# Mutating a nanobody against the transcriptional repressor NrdR

The target is the bacterial transcriptional repressor NrdR.

Target sequence: MRCPHCQSEKNTKVIDTTHDSRGGIRRRRECKKCGKRFSTNERAILAPPIVIKEDGTREAFDREKLMRGLRLACVKRPVSAADLDRIAGEIEANLQQRGKAEVSSRVIGDLVIAGLKEIDHIAYIRFALVYLGLDDLQSIRSELDRLMES

Starting nanobody, numbered sequentially along the chain: QVQLQESGGGLVQPGGSLRLSCAASGFTIDDRAMGWFRQAPGKEREFVAASDNLFGFTNYADSVKGRFTISTDNAKNTVYLQMNSLNSGDTAVYYCAASEDALQLLSLPEVYGYWGQGTQVTVSS

A model of the two together, with the target as the first chain:
């Protein structure tokens, strides 16, 4: 590691290590050349999976794009920003646990609809109309019946 | 200024293929629904295919499923319709359409606020 004080490379030692509150590692380091101390933070860097859309196009998973979609589904609903942020975080965690470099947009849609069902049934129905293609009264009625059968 | 410009129409024999393009200007297609509709003479405009570019959902009219494929290229700000196995029932003016927002009922023309001028597709022997 390069010393930020004297720019000496590979000439530092770790003198303390602590776990930070967000799951990273904070290390106190001392330069062997100049004797000055500094701190570093270490965090896992996870490559986002590639999302394969239904038209075959590919894009990297983007949390902010997911958040825009969640906000749109919940327009005028009493759903907190914290609840939406939690759903987005749970979706990211699920994608990481899958461990795949690529994921279909359908997997993300399934996770979104499951998360909305837990938070707000109206937002769930709004998303289901589009995602499940519910475009007649009978299919809408069937989905409402399923939602109410818990 | 929002504009949609269709291209790629023309005359084709039954069983042939065409690829329509719709270039968007004045906005990006990234967070919108993009759709294709068609209108034959004396008939109402009907839904053909659409894509929701936020989540990547697609929807197709039953009459074109398996023969037509919608796709997008966000870098070129363009949506495409690949039309295979064409028959005389596919003869129409094809229109590109865009919504203001994603998460729309893709088959409903009322959700699309912007429309192209159309491109003619004619299927005849």
């Amino acid at each position: 590691m390069r010393c930020p004080h004297c720019q000496s490379e590979k000439n530092t030692k770790v003198i303390d290590t602590t776990h930070d509150s967000r799951g990273g590692i904070r290390r106190r380091r001392e330069c062997k050349k100049c004797g000055k101390r500094f701190s570093t933070n270490e965090r896992a860097i996870l490559a986002p999976p590639i999302v394969i859309k239904e038209d075959g196009t590919r894009e990297a998973f983007d949390r902010e794009k997911l958040m825009r979609g969640l906000r749109l589904a919940c327009v005028k609903r009493p759903v907190s920003a914290a609840d939406l942020d939690r759903i987005a975080g749970e979706i990211e965690a699920n994608l990481q646990q899958r461990g795949k470099a690529e994921v279909s947009s359908r997997v993300i849609g399934d996770l979104v609809i499951a998360g909305l069902k837990e938070i707000d049934h109206i937002a769930y129905i709004r998303f289901a109309l589009v995602y499940l293609g519910l475009d007649d009264l009978q299919s809408i009625r069937s989905e409402l019946d399923r939602l109410m059968e818990s | 200024q929002v504009q949609l410009q269709e291209s790629g129409g023309g005359l084709v024999q039954p069983g042939g293929s065409l690829r329509l393009s719709c270039a968007a200007s004045g906005f990006t297609i990234d967070d919108r629904a993009m759709g294709w509709f068609r209108q034959a003479p004396g008939k109402e405009r009907e839904f053909v295919a659409a894509s929701d570019n936020l989540f990547g959902f697609t929807n197709y009219a039953d009459s074109v499923k398996g023969r037509f494929t919608i796709s997008t290229d966000n870098a070129k700000n363009t949506v495409y319709l690949q039309m295979n196995s064409l028959n005389s029932g596919d003869t129409a003016v094809y229109y590109c359409a865009a919504s203001e927002d994603a998460l729309q009922l893709l088959s409903l023309p009322e959700v699309y606020g912007y429309w192209g001028q159309g491109t003619q597709v004619t299927v005849s022997s």

All structures and binding outcomes here are computed predictions, not measurements.

## Step 1: D30E and L105M

Swap in D30E and L105M and the nanobody is predicted to bind more strongly. Binder Glu30 forms a salt bridge with target Arg68, where Asp30 had no stable partner. Binder Met105 keeps leucine's contact with target Leu129 and also reaches Asp135, while binder Leu106 settles against target Val130. Longer side chains plausibly help, although neither mutation is tested alone. Both are carried forward.

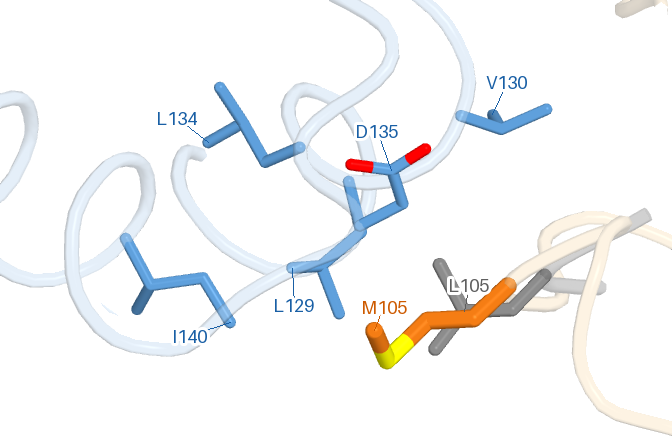
L105M beside target Leu129, Val130 and Asp135, with the old side chain gray, the new one orange and target residues blue. Only one of the repeated predictions is pictured each time, with dashes for its possible hydrogen bonds; the text goes by what most predictions agree on, which may be fewer bonds.

## Step 2: A102I and Q104M

The A102I and Q104M variant, set against the running best, is an equivalent binder in the model. Binder Ile102 rests against target Leu72, which alanine only grazed, while binder Met104 stays peripheral. Elsewhere, gains may offset losses: binder Phe57 reaches target Arg106, but binder Asp101 leaves target Leu72. Neither mutation is kept.

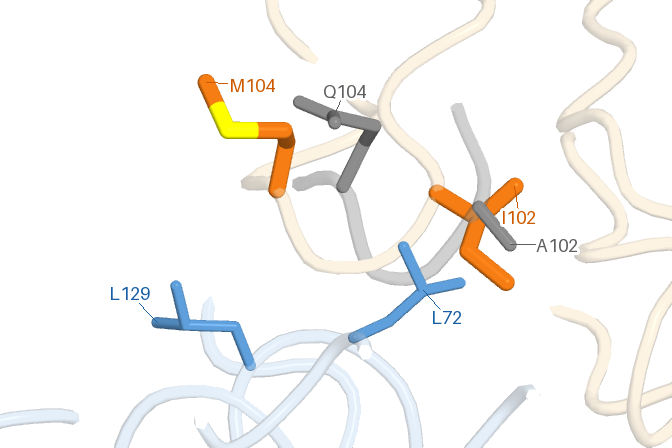
A102I and Q104M with target Leu72 and Leu129.

## Step 3: N59K and D101M

With N59K and D101M, the binder is expected to bind about as well as before. Binder Lys59 turns a marginal contact with target Asp135 into a salt bridge, and binder Met101 lies against target Leu72 as aspartate did. Binder Leu106 loses target Val130, which may cancel any benefit from the new charge pair. The running best is unchanged.

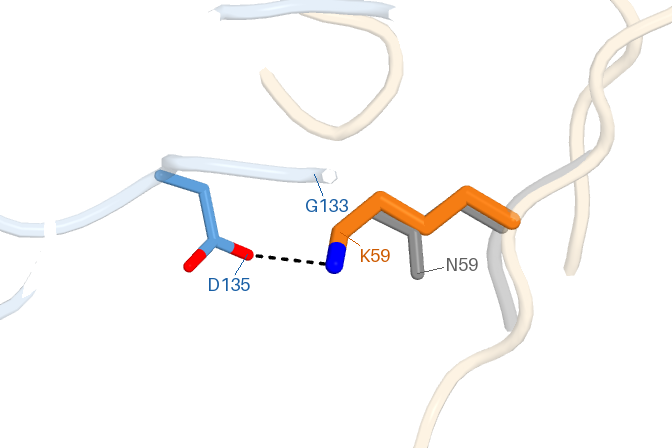
N59K with target Gly133 and Asp135.

## Step 4: D31S and G113D

With D31S and G113D, predicted binding improves over the running best. Binder Ser31 gives up the salt bridge to target Arg68, and binder position 113 makes no lasting contact before or after.

The gain therefore seems indirect. Binder Asp101 trades target Leu72 for a salt bridge with Arg126, binder Asn59 hydrogen-bonds to the target Val130 backbone, and binder Phe57 reaches target Arg106, although binder Leu103 loses target Phe127. Both mutations are carried forward.

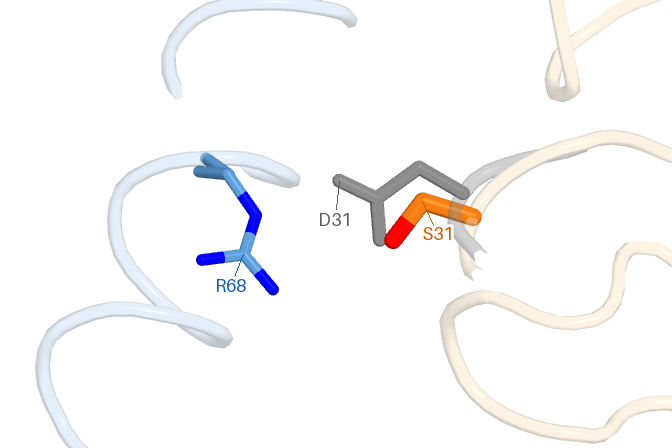
D31S with target Arg68.

## Step 5: D52N and L108N

For the D52N and L108N variant, the computed strength of binding persists. Binder Asn52 sits against target Val130 just as aspartate did, suggesting that the charge is dispensable, and binder position 108 stays out of the interface. Backbone hydrogen bonds appear at target Lys65 and Glu54, while the one to target Val130 disappears. Neither mutation is retained.

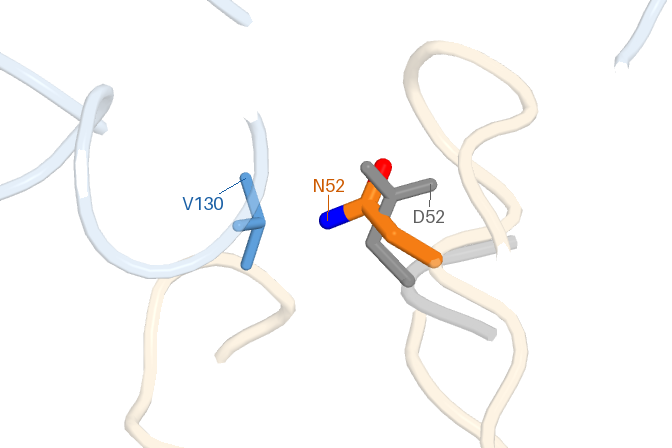
D52N with target Val130.

## Step 6: F57Y and L103I

Carrying F57Y and L103I, the binder is predicted to underperform the running best. Binder Tyr57 keeps the ring's contacts and adds hydrogen bonds to the backbone of target Ser105 and Gly109. Binder Ile103 loses leucine's contact with target Val130 and its backbone hydrogen bond to Arg126. Burying a hydroxyl may cost more than it returns, or isoleucine's branch near the backbone may fit poorly. Both are dropped.

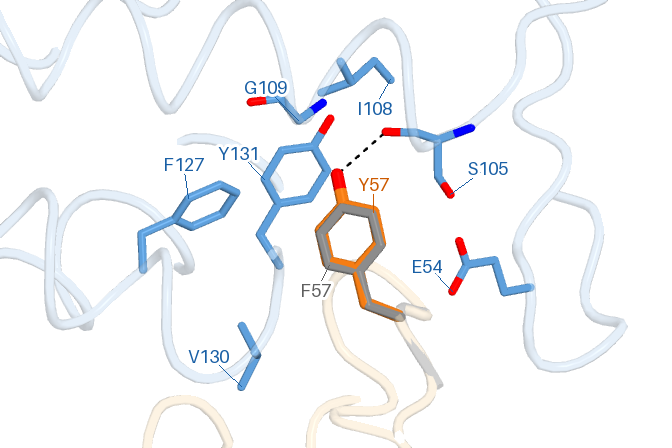
F57Y with target Ser105, Gly109, Phe127 and Tyr131.

## Step 7: F55Q and M105N

Swap in F55Q and M105N and the nanobody becomes a far weaker binder in the model. No reliable pose emerges, so the new contacts are unknown. In the running best, binder Phe55 lies against target Gly69 and Phe127, and binder Met105 against target Leu129, Asp135, Asp136 and Ile140. Polar amides probably replace this nonpolar packing poorly. The variant is discarded.

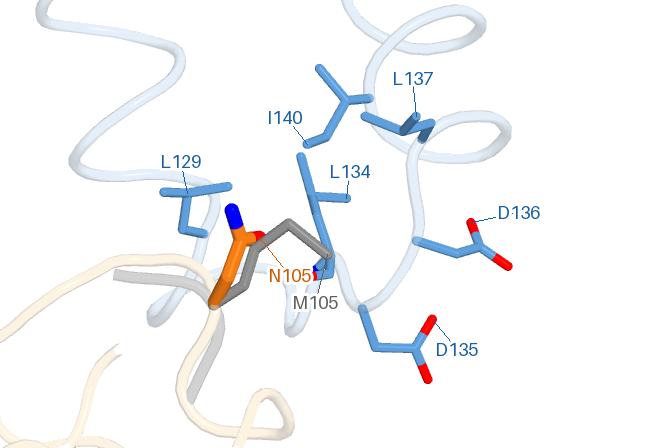
M105N, laid onto the earlier design's pose, with target Leu129, Asp135, Asp136 and Ile140.

## Step 8: D52H and S107A

The D52H and S107A variant, set against the running best, is predicted to bind far more weakly. Binder His52 still meets target Val130, and binder Ala107, like serine, only brushes target Asp135. Binder Leu54 even gains contacts with target Lys65 and Arg68. The contacts do not explain the large loss, and neither mutation is kept.

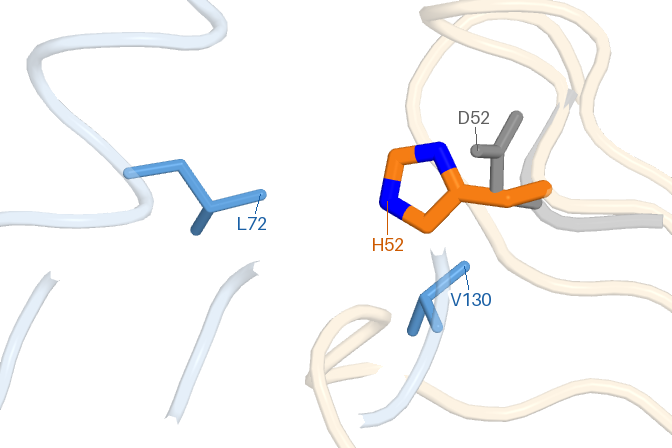
D52H with target Leu72 and Val130.

## Step 9: F57H and L103M

As for F57H and L103M, the modelled binder ends up binding far worse. Binder His57 hydrogen-bonds to target Glu54 and keeps Tyr131, but loses target Ser105, Arg106, Phe127 and Val130. Binder Met103 gains target Gly69 and Phe127 while losing Val130 and the hydrogen bond to Arg126. A smaller, polar ring probably fills phenylalanine's site poorly, though methionine may share the blame. The running best stands.

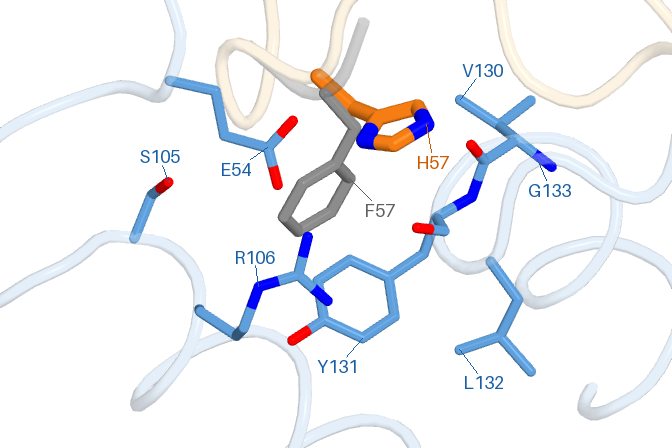
F57H with target Glu54, Val130 and Tyr131.

## Step 10: F55L and G56L

With F55L and G56L, predicted binding deteriorates sharply, and the binder cannot be placed with confidence. Binder Leu55 lacks the flat ring that covered target Gly69 and Phe127. Binder Gly56 only skimmed target Lys53 and Glu54, but glycine may allow a loop shape that leucine resists. Either change could be responsible, and both are dropped.

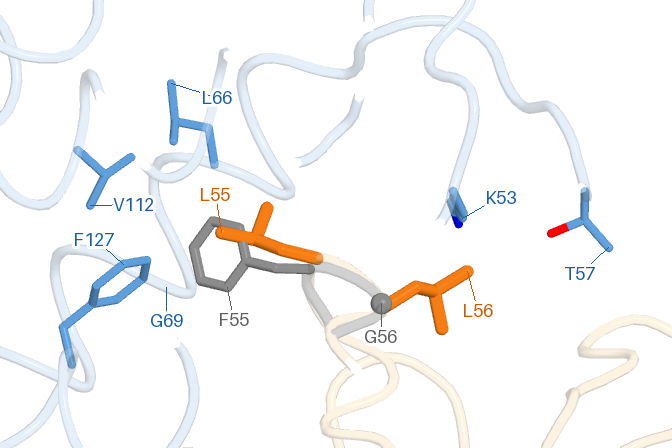
F55L and G56L with target Lys53, Gly69 and Phe127.

## Step 11: S31E and A102P

For the S31E and A102P variant, the computed strength of binding grows. Binder Glu31 forms a salt bridge with target Arg68, which serine hardly reached, and binder Pro102 makes firmer contact with target Leu72 than alanine did. Isoleucine also reached Leu72 in step 2 without a net gain, so the charge pair or proline's stiffening of the loop may matter more. Both mutations are carried forward.

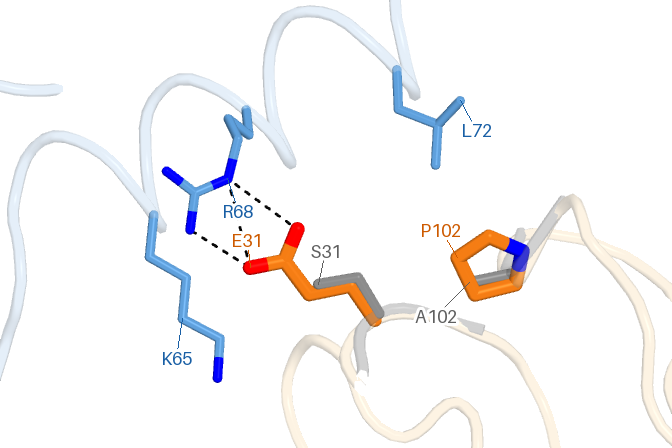
S31E and A102P with target Lys65, Arg68 and Leu72.

## Step 12: F57L and D101E

Given F57L and D101E, the binder underperforms the running best in the prediction. Binder Leu57 keeps most of phenylalanine's partners but loses target Ser105. Binder Glu101 loses the salt bridge to target Arg126 despite retaining the charge, which suggests that side-chain length matters for this pairing. Binder Glu30 also approaches the like-charged target Glu59. Neither mutation is retained.

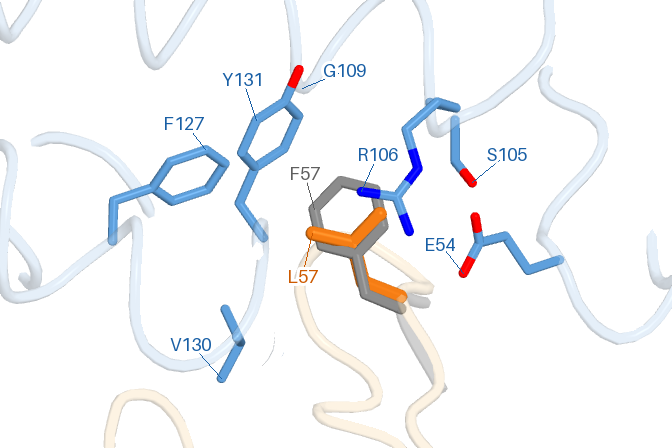
F57L with target Ser105, Arg106, Phe127 and Tyr131.

## Step 13: G56P and D101G

Swap in G56P and D101G and the expected binding is far weaker, with no dependable pose. Proline restricts the backbone at binder position 56, previously close to target Lys53 and Glu54, and binder Gly101 lacks the carboxylate that paired with target Arg126. Loop distortion and the missing charge are both plausible causes. The variant is discarded.

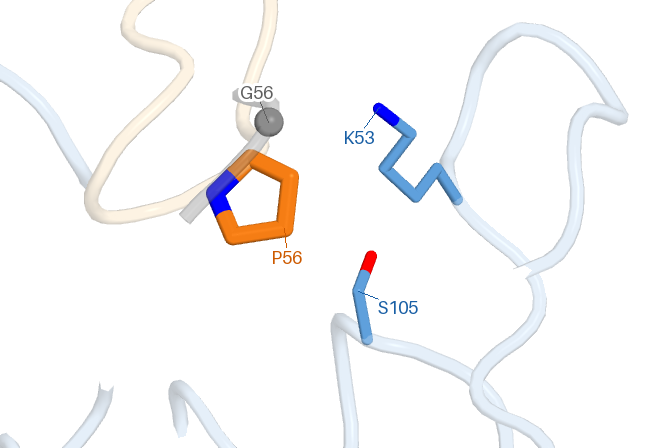
G56P with target Lys53 and Ser105.

## Step 14: F57M and L106F

The F57M and L106F variant is a far weaker binder than the running best in the model. Binder Met57 retains target Ser105, Val130 and Tyr131 but loses Arg106 and Phe127. Binder Phe106 exchanges target Val130 for Leu129, Gly133 and Asp135. A flexible chain may not replace the ring at 57, and a ring may be too bulky for leucine's place at 106. Neither is kept.

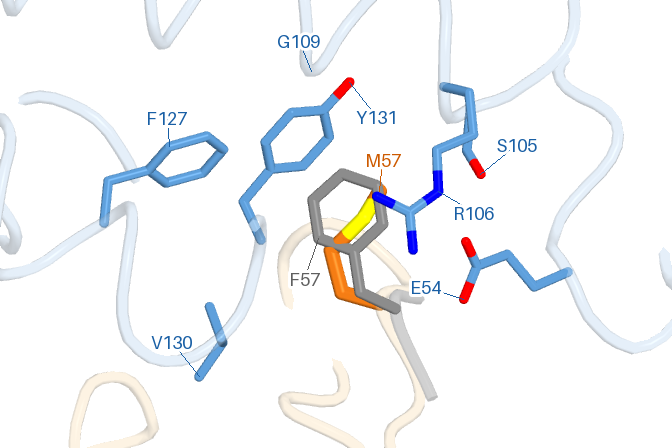
F57M with target Arg106, Phe127, Val130 and Tyr131.

## Step 15: G56R and T58K

As for G56R and T58K, the binder is predicted to bind far worse. Binder Lys58 gains a salt bridge with target Asp55 but forfeits threonine's hydrogen bonds to Glu54, while binder Arg56 merely grazes target Thr57. Binder Phe57 loses target Ser105 and Arg106, and binder Asn59 its bond to target Val130, suggesting a displaced CDR2 loop. The running best stands.

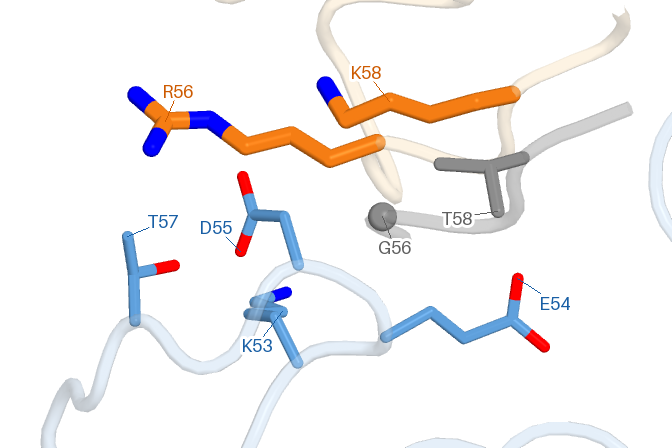
G56R and T58K with target Glu54, Asp55 and Thr57.

## Step 16: D52E and S107N

With D52E and S107N, computed binding holds steady. Binder Glu52 keeps the contact with target Val130, and binder Asn107 hydrogen-bonds to the backbone of target Asp135, which serine scarcely touched. Binder Glu30 pairs with target Lys65 but also nears target Glu59. The added polar contacts may only repay the cost of displacing water. Neither mutation is adopted.

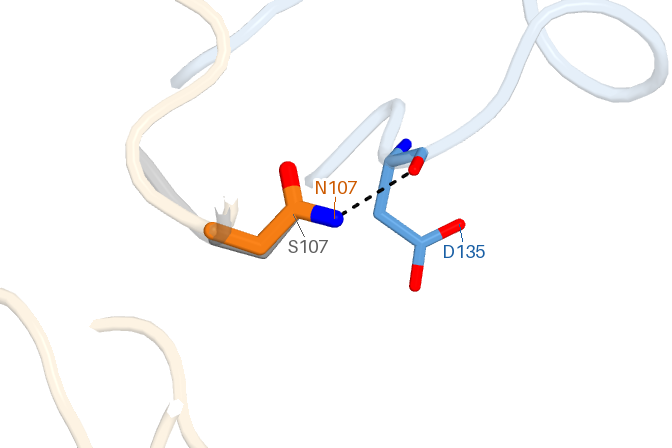
S107N with target Asp135.

## Step 17: L103Q and L106I

For the L103Q and L106I variant, predicted binding strength shrinks. Binder Leu103 nestled among target Leu72, Ala73, Arg126 and Val130, whereas glutamine only brushes Leu72. Neighboring binder Asp101 and Pro102 lose target Arg126 and Leu72, respectively. Because binder Ile106 preserves contact with target Val130, the polar residue at 103 is the likelier cause. Both are dropped.

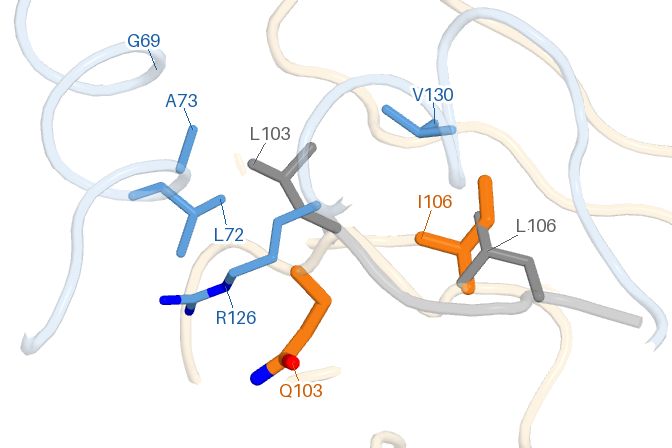
L103Q and L106I with target Leu72, Ala73, Arg126 and Val130.

## Step 18: F55T and L103V

Carrying F55T and L103V, the binder falls far below the running best in predicted binding and has no trustworthy pose. Both replacements are shorter and branch near the backbone. Binder Thr55 probably cannot cover target Gly69 and Phe127, and binder Val103 may not span the gap between target Leu72 and Val130. Neither is kept.

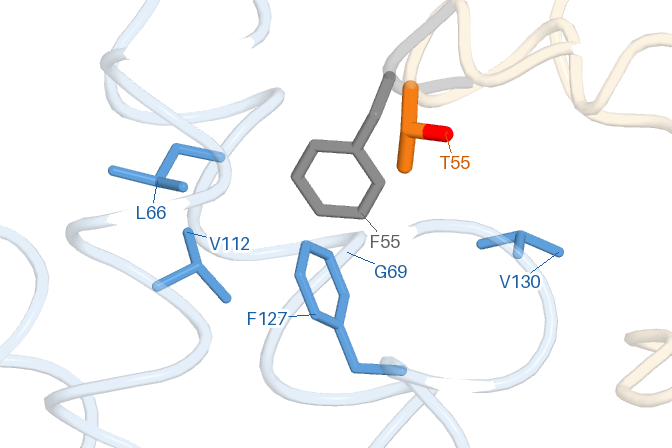
F55T, laid onto the earlier design's pose, with target Leu66, Gly69 and Phe127.

## The final design

The overall best is the design from step 11, which differs from the start by D30E, D31E, A102P, L105M and G113D. It is predicted to bind far better than the starting nanobody, and its interface is modelled with confidence.

Final sequence: QVQLQESGGGLVQPGGSLRLSCAASGFTIEERAMGWFRQAPGKEREFVAASDNLFGFTNYADSVKGRFTISTDNAKNTVYLQMNSLNSGDTAVYYCAASEDPLQMLSLPEVYDYWGQGTQVTVSS

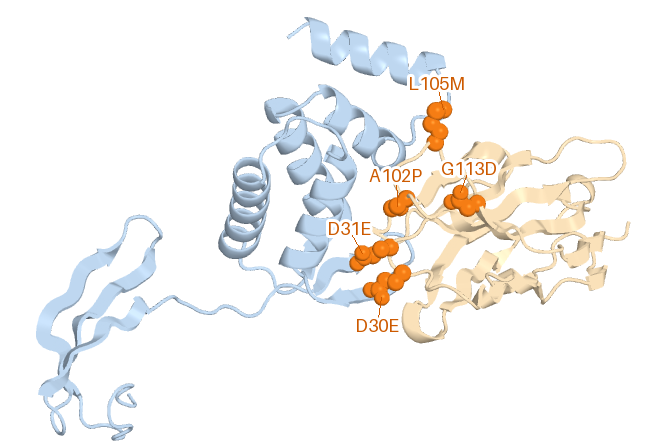
The whole final complex, with the target pale blue, the binder pale orange and side chains that differ from the start as orange spheres.

## What NrdR wants from a binder

The predictions favor a hydrophobic core built from CDR2 and CDR3. Binder Phe55 covers target Gly69 and Phe127, binder Phe57 meets target Phe127, Val130 and Tyr131, and binder Leu103 lies among target Leu72, Ala73 and Val130. Every variant altering one of these binder residues, or Gly56, fares worse, although each carries a second mutation. Binder Pro102, Met105 and Leu106 extend the nonpolar surface over target Leu72, Leu129 and Val130, respectively.

Around this core, the predictions favor well-placed polar groups: binder Glu31 opposite target Arg68, binder Asp101 opposite target Arg126, and binder Thr58 hydrogen-bonded to target Glu54. The salt bridge from position 31 appears optional, since step 4 improves without it. Binder position 52 accepts aspartate, asparagine or glutamate, whereas the histidine variant fares far worse.

The changes to avoid are smaller or more polar residues in the core and replacements for binder Gly56. Even conservative core swaps appear risky, and extra hydrogen bonds or salt bridges do not rescue predicted binding in the variants that disturb this packing.